User: The target is the UPF0728 protein C10orf53 homolog from jawed vertebrates, and the binder is an antibody Fv.

Target sequence: MPQAALVTIRYGPYESCGVVDHRTSRLQGLQAMLEANGHHCILEQFLDWNMVEIIVKGESVFTCKITDLDFGGDGKLDPICKAAVKAVNDAY

Starting Fv: VH: EVQLVQSGAEVKKPGSSVKVSCKASGGSFRRSLVSWVRQAPGQGLEWMGGIAIIGGATNYAQKFQGRVTITADESTSTAYMELSSLRSEDTAVYYCARRSIDPEGPDEYSWGQGTLVTVSS VL: NFMLTQPHSVSESPGKTVTISCTRSSGKIRRYLVYWYQQRPGSAPTTVIYRGDELASGVPDRFSGSIDSSSNSASLTISGLKTEDEADYYCQSTDNNLINMVFGGGTKLTVL

The predicted pose of the binder on its target:
Amino acid sequence: MPQAALVTIRYGPYESCGVVDHRTSRLQGLQAMLEANGHHCILEQFLDWNMVEIIVKGESVFTCKITDLDFGGDGKLDPICKAAVKAVNDAY
Amino acid sequence: EVQLVQSGAEVKKPGSSVKVSCKASGGSFRRSLVSWVRQAPGQGLEWMGGIAIIGGATNYAQKFQGRVTITADESTSTAYMELSSLRSEDTAVYYCARRSIDPEGPDEYSWGQGTLVTVSS
Amino acid sequence: NFMLTQPHSVSESPGKTVTISCTRSSGKIRRYLVYWYQQRPGSAPTTVIYRGDELASGVPDRFSGSIDSSSNSASLTISGLKTEDEADYYCQSTDNNLINMVFGGGTKLTVL
């Protein structure tokens, strides 16, 4: 069984409906998948536009564009969320 | 509105230990980072270490590694910092500071009132 | 490991504008949260800016923060200086482990 880990998800702002802001709705599936695998997630904003970066033990283990993630949900059918969980699990 | 109340001032002898408490109210203690920062007289702010309450992960400044222990008790919403093998150079005001790890709301740090620890022979 | 460098002191007249810089020695400053703290003599620090440019609760809007990626620095700007702004100001940031805190050396602001 994978060990519980503290996982930091950094995310940048992106444009939606003409407004640029930091939003977490596209991170819901990623958070849900990581937490279902026993990890504790911390979300942290940064200024890299449209980016998601996952940090484990001080190391960047996965990146993607936030706009490529599915809006909302539990992440189970999102191939990027699956890849992210695998990368986090492989870092232990 | 998060408030942090620290334990009272202490006078200690060299070689002893001190344990400072930091009781939080308001917000979610479980969803917090709690940091310990000290300030010697006339000096700047010096980070000692911190804890992510969820999961209990800690990290310490290299200068204090081996002498500092940071713990938390969720049932009382209280974080603790214990510094051992005290020396006169450890005379300082010790602060706790807390931020939320929920980025949807403000994650500004709240600061405790400080705890003066005086180490004298 | 990185350092945050601040000027030791700055001074300016009431009603004027001052800017306090905070330069990060390594790693891109825009990738990490930046905080600014105000500390009046005999008091605990209080947060004035979080996330590099967000105004903390109860702080007057004459305080502002900014990030300059080209100089790898953060700035705290105080316009319409008042004598009550006389304090020490610290910047603070982190690294890939967000439990970590690194403070600048502090800047003493004198309002003359």

Where does the antibody sit?

Reply: It lies across the target's strands, around Leu6 to Arg10 and His40 to Gln45, and reaches the loop from Phe46 to Asp48. All structures and binding outcomes here are computed predictions, not measurements. Antibody residues carry H: or L: for the heavy or light chain, target residues have no prefix, and numbering is sequential along each chain.

User: What does H:G55A/H:R99I/L:R31E do?

Reply: It is predicted to destabilize the complex, so the starting design remains the baseline. The mutant has no reliable pose, but it removes the arginines behind the salt bridges from H:Arg99 to Glu44 and from L:Arg31 to Asp48 and Glu53, a plausible cost.

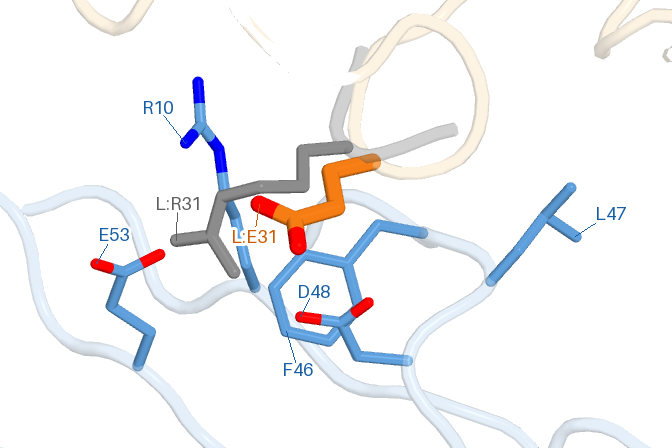
L:R31E is overlaid on the baseline pose near Arg10, Phe46, Asp48 and Glu53, with the old side chain gray, the new one orange and target residues blue. These views use one predicted model apiece and draw its polar contacts as dashes; only those that persist from model to model count as bonds in the text.

User: And H:A52V/H:R99Y?

Reply: This pair is predicted to destabilize the complex greatly, again without a dependable pose. In the baseline, H:Ala52 only grazes Leu6, while H:Arg99 pairs with Glu44. Tyrosine cannot supply that positive charge, which may explain the loss.

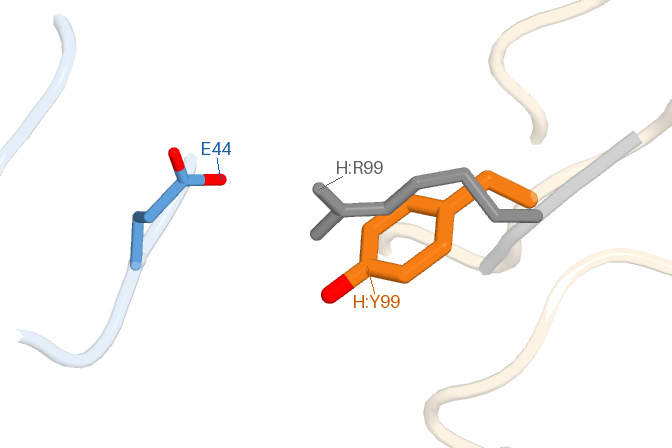
H:R99Y is overlaid on the baseline pose beside Glu44.

User: What about H:G55A alone?

Reply: It is predicted to stabilize the complex and becomes the baseline. The CDR-H2 glycine hardly reaches His40, whereas alanine rests against both His40 and Leu6, its methyl group probably filling a small gap. The earlier triple mutant's loss therefore likely comes from its other mutations.

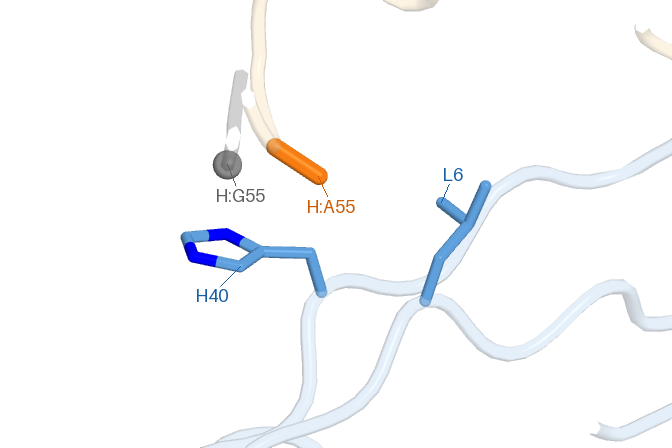
H:G55A is shown with Leu6 and His40.

User: How does H:P103D/L:Y32H/L:L33P fare?

Reply: The prediction is a more stable complex, and all three mutations carry forward. H:Pro103 lies against Thr24 and Leu43; aspartate keeps the Leu43 contact and hydrogen-bonds to Gln31 on a helix. L:His32 replaces tyrosine's packing against Arg10 with a hydrogen bond, and L:Pro33 touches Glu44 as leucine does. The new bonds may outweigh the approach of H:Asp107 to the similarly charged Glu44, though no single mutation can take the credit.

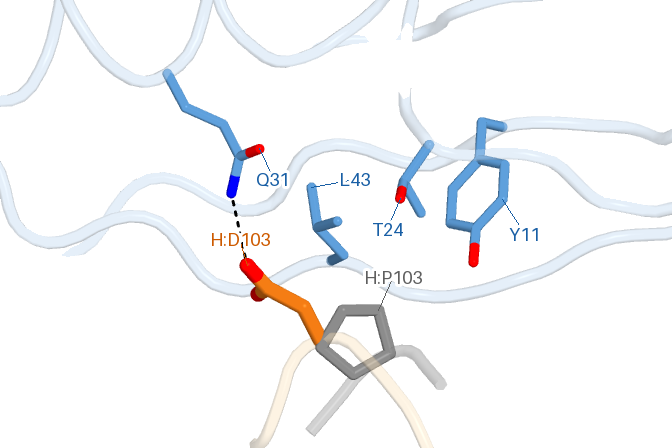
H:P103D is shown among Tyr11, Thr24, Gln31 and Leu43.

User: What happens with L:R51A?

Reply: It is predicted to destabilize the complex severely and is dropped. Alanine still contacts Gln45, as arginine does, but the antibody shifts. Despite some new contacts, the hydrogen bonds from H:Asp103 to Gln31 and H:Glu104 to Thr24 disappear, and L:Glu54 nears the acidic Asp21. The CDR-L2 arginine may help set the binding orientation.

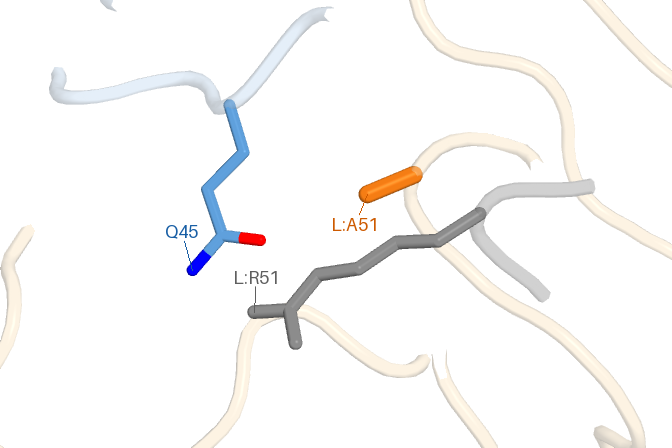
L:R51A is shown beside Gln45.

User: And L:R31S/L:N96L/L:L98I?

Reply: This mutant is predicted to destabilize the complex, so the baseline stands. L:Ser31 gains a backbone hydrogen bond to Arg10 but gives up the salt bridges to Asp48 and Glu53. L:Leu96 keeps asparagine's packing without its hydrogen bonds to Arg10 and the Gly58 backbone, and L:Ile98 trades Thr8 for Glu44. Hydrogen bonds to Gln31, Thr24 and Leu47 also vanish, so added packing seems a poor exchange for polar contacts.

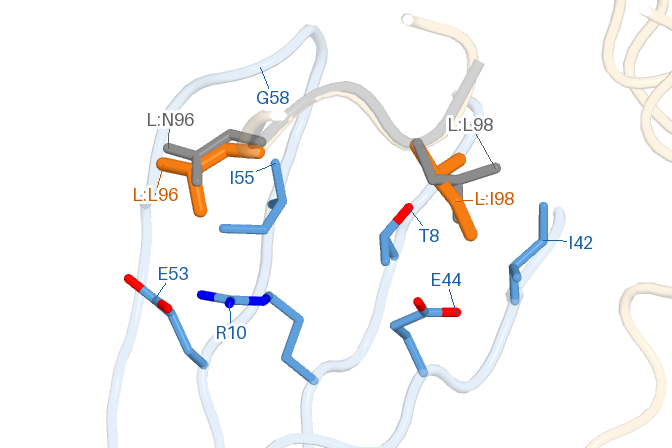
L:N96L/L:L98I is shown with Thr8, Arg10, Ile42, Glu44, Ile55 and Gly58.

User: What about H:A52V/L:L98I?

Reply: Together they are predicted to stabilize the complex, and both join the baseline. H:Val52 keeps alanine's contact with Leu6 and also reaches Ile42, while H:Ala57 settles against Leu6. L:Ile98 touches Thr8 and Ile42, like leucine. Fuller coverage of this hydrophobic patch is the likely benefit. Each mutation also appears in an earlier losing mutant, so a combination's result need not apply to its parts.

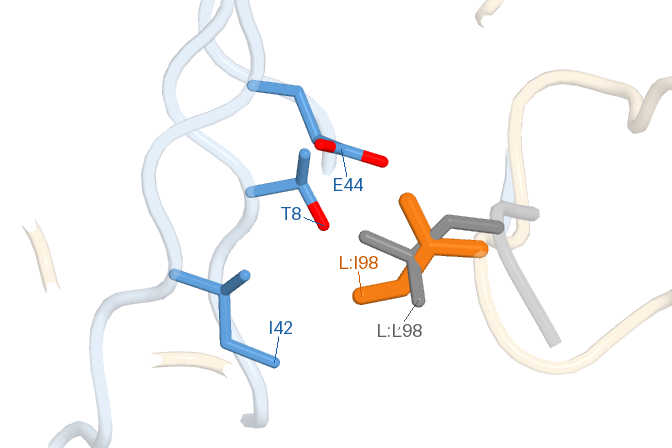
L:L98I is shown with Thr8, Ile42 and Glu44.

User: What does H:D103L/L:I99L do?

Reply: A large destabilization is predicted, and neither is kept. H:Leu103 touches Gln31 and Leu43, but its side chain cannot form aspartate's hydrogen bond, which may matter beside the polar glutamine. L:Leu99 loses isoleucine's faint contact with Leu6, and L:Ile98 leaves Thr8.

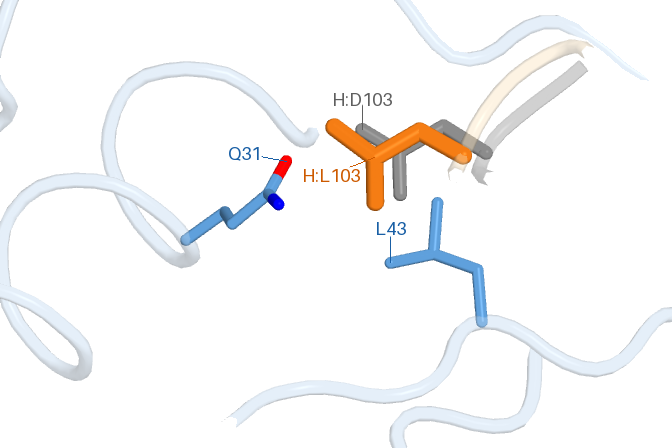
H:D103L is shown with Gln31 and Leu43.

User: And H:D103Q/L:H32E/L:D95E?

Reply: It is predicted to destabilize the complex sharply and is set aside. L:Glu32 turns the hydrogen bond with Arg10 into a salt bridge, but L:Glu95 loses a backbone hydrogen bond to that arginine. H:Gln103, although polar, misses Gln31 and retains only Leu43. The longer side chains may fit less well than the aspartates.

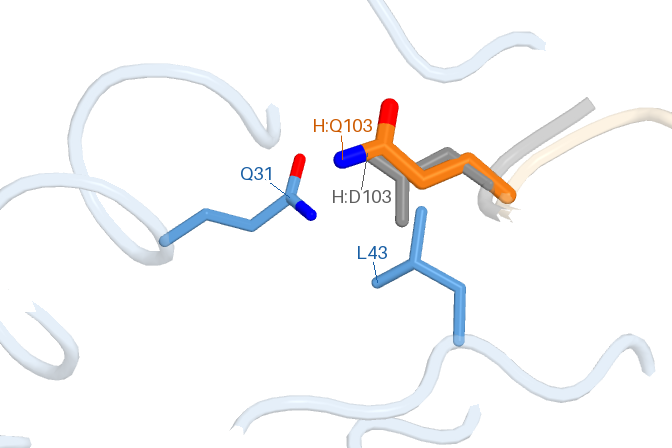
H:D103Q is shown with Gln31 and Leu43.

User: How does L:R51K fare?

Reply: Lysine is predicted to destabilize the complex greatly, so arginine stays. The Gln45 contact survives, yet H:Asp103 loses Gln31 and Leu43, and H:Ala57 loses Leu6. Taken with the alanine result, this suggests that arginine's shape supports the wider interface in a way that charge alone cannot.

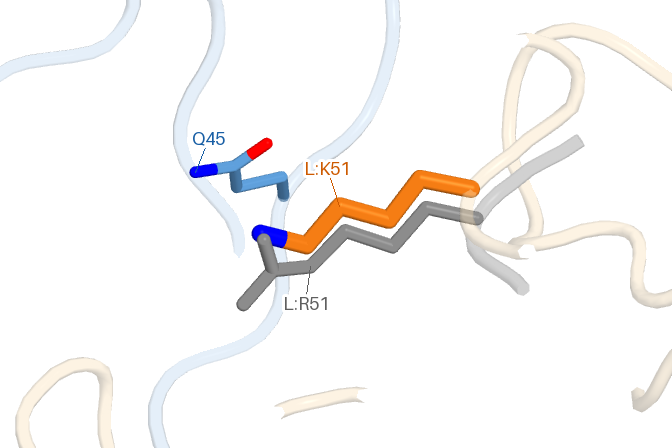
L:R51K is shown beside Gln45.

User: What about L:R30T/L:N97D?

Reply: Predicted stability is essentially unchanged, and the baseline stays. L:Thr30 loses the salt bridge to Asp48 but preserves the packing and backbone hydrogen bond with Leu47. L:Asp97, like asparagine, merely brushes Gly58. That salt bridge appears dispensable here, as does the contact of L:Ile98 with Thr8, which also goes.

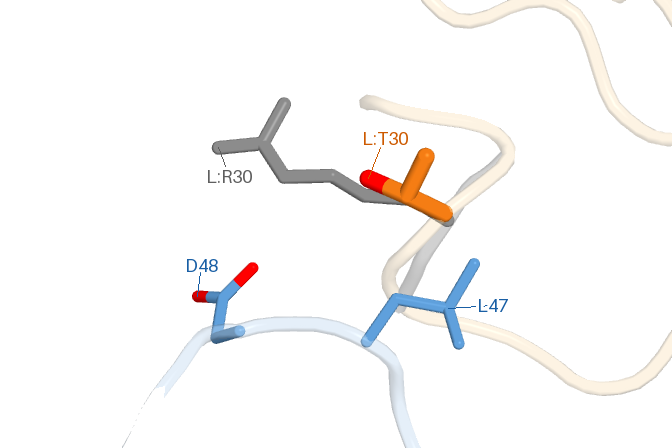
L:R30T is shown with Leu47 and Asp48.

User: And L:N97T?

Reply: It is predicted to destabilize the complex and is not kept. Both asparagine and threonine only skim Gly58, so the contacts do not explain this result.

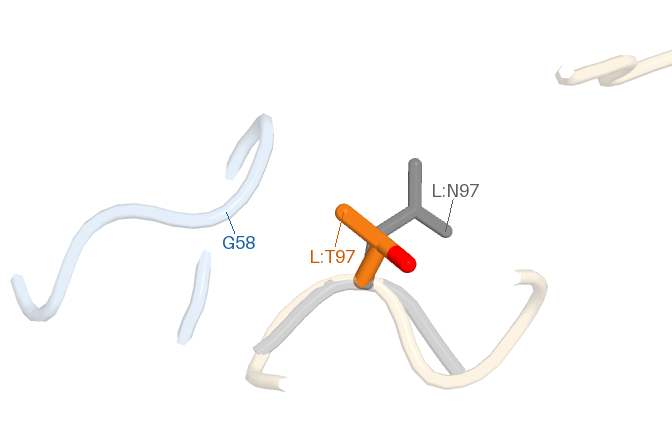
L:N97T is shown beside Gly58.

User: What happens with H:R99K/H:E104N?

Reply: The complex is predicted to be strongly destabilized, leaving the baseline in place. Neither new residue holds a lasting contact, so the Glu44 salt bridge and Thr24 hydrogen bond are lost. H:Asp103 also switches from Gln31 to Tyr11. Lysine may lack arginine's reach, although its effect is not isolated.

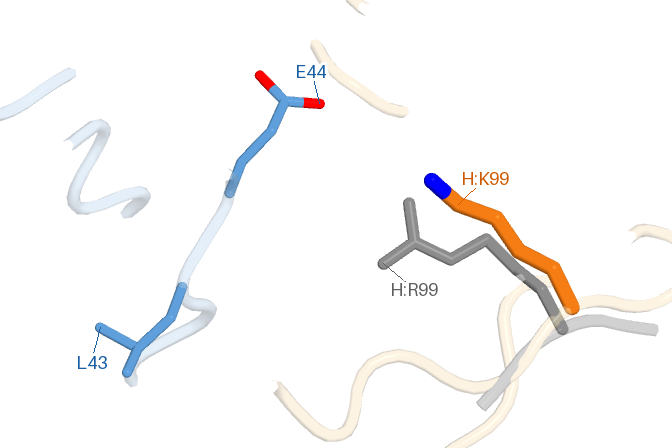
H:R99K is shown with Leu43 and Glu44.

User: What does H:R31F/H:A55Q do?

Reply: It is predicted to destabilize the complex severely and is discarded. In the baseline, H:Arg31 scarcely meets Cys41, while H:Ala55 nestles against Leu6 and His40. Glutamine could be too large for that space, but with no trustworthy pose, either mutation might be responsible.

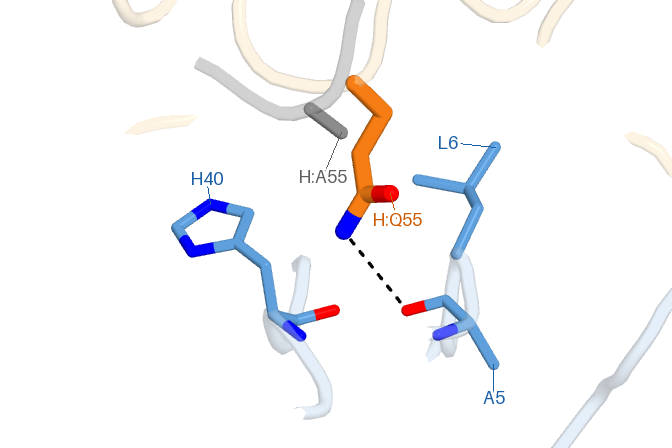
H:A55Q is overlaid on the baseline pose near Ala5, Leu6 and His40.

User: How about H:E104H?

Reply: It is predicted to leave stability about the same, so glutamate stays. Histidine leans against Thr24 instead of hydrogen-bonding to it, suggesting that this bond is replaceable. That points toward H:R99K as the likelier cause of the loss in H:R99K/H:E104N.

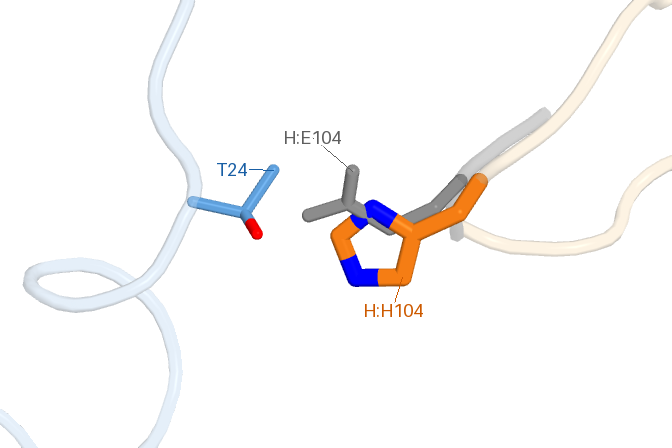
H:E104H is shown beside Thr24.

User: And H:I54T?

Reply: This mutation is predicted to destabilize the complex and is dropped. Isoleucine sits against His40, whereas the smaller, more polar threonine hardly reaches it, and L:Ile98 slips off Thr8. Nonpolar bulk probably helps cover the histidine ring.

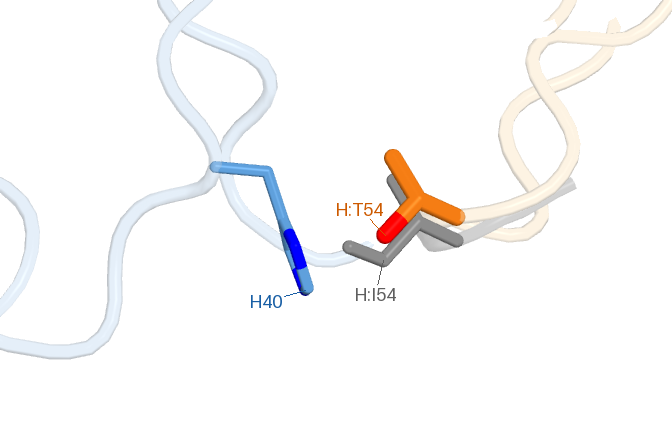
H:I54T is shown beside His40.

User: Which design is best overall?

Reply: It is H:A52V/H:G55A/H:P103D/L:Y32H/L:L33P/L:L98I, predicted to form a far more stable complex than the starting Fv, with moderate confidence in the modelled interface.

Final Fv: VH: EVQLVQSGAEVKKPGSSVKVSCKASGGSFRRSLVSWVRQAPGQGLEWMGGIVIIAGATNYAQKFQGRVTITADESTSTAYMELSSLRSEDTAVYYCARRSIDDEGPDEYSWGQGTLVTVSS VL: NFMLTQPHSVSESPGKTVTISCTRSSGKIRRHPVYWYQQRPGSAPTTVIYRGDELASGVPDRFSGSIDSSSNSASLTISGLKTEDEADYYCQSTDNNIINMVFGGGTKLTVL

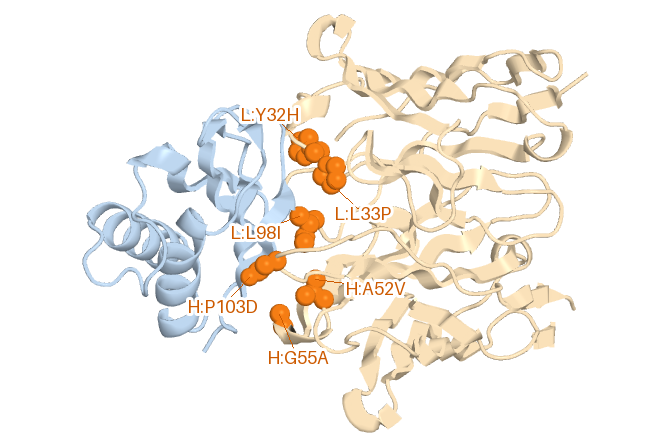
The whole final complex is shown with the target pale blue, the binder pale orange and the side chains that differ from the start as orange spheres.

User: What does this target want from a binder?

Reply: The predictions favor close nonpolar packing over Leu6, His40 and Ile42, supplied by H:Val52, H:Ile54, a small H:Ala55, H:Ile101 and L:Ile98. Around that patch they favor specific polar partners: H:Arg99 for Glu44, H:Asp103 for Gln31, L:Arg51 at Gln45, L:Arg31 for Asp48, and hydrogen bonds to Arg10 from L:His32, L:Asn96 and the L:Asp95 backbone. Single mutations support H:Ile54, H:Ala55 and L:Arg51, while the rest is inferred from combinations or contacts.

There appears to be some freedom at L:Arg30 and H:Glu104. The predictions argue against threonine in place of H:Ile54 or L:Asn97, against trading the hydrogen bonds of H:Asp103 or L:Asn96 for leucine packing, and against assuming that lysine can stand in for arginine.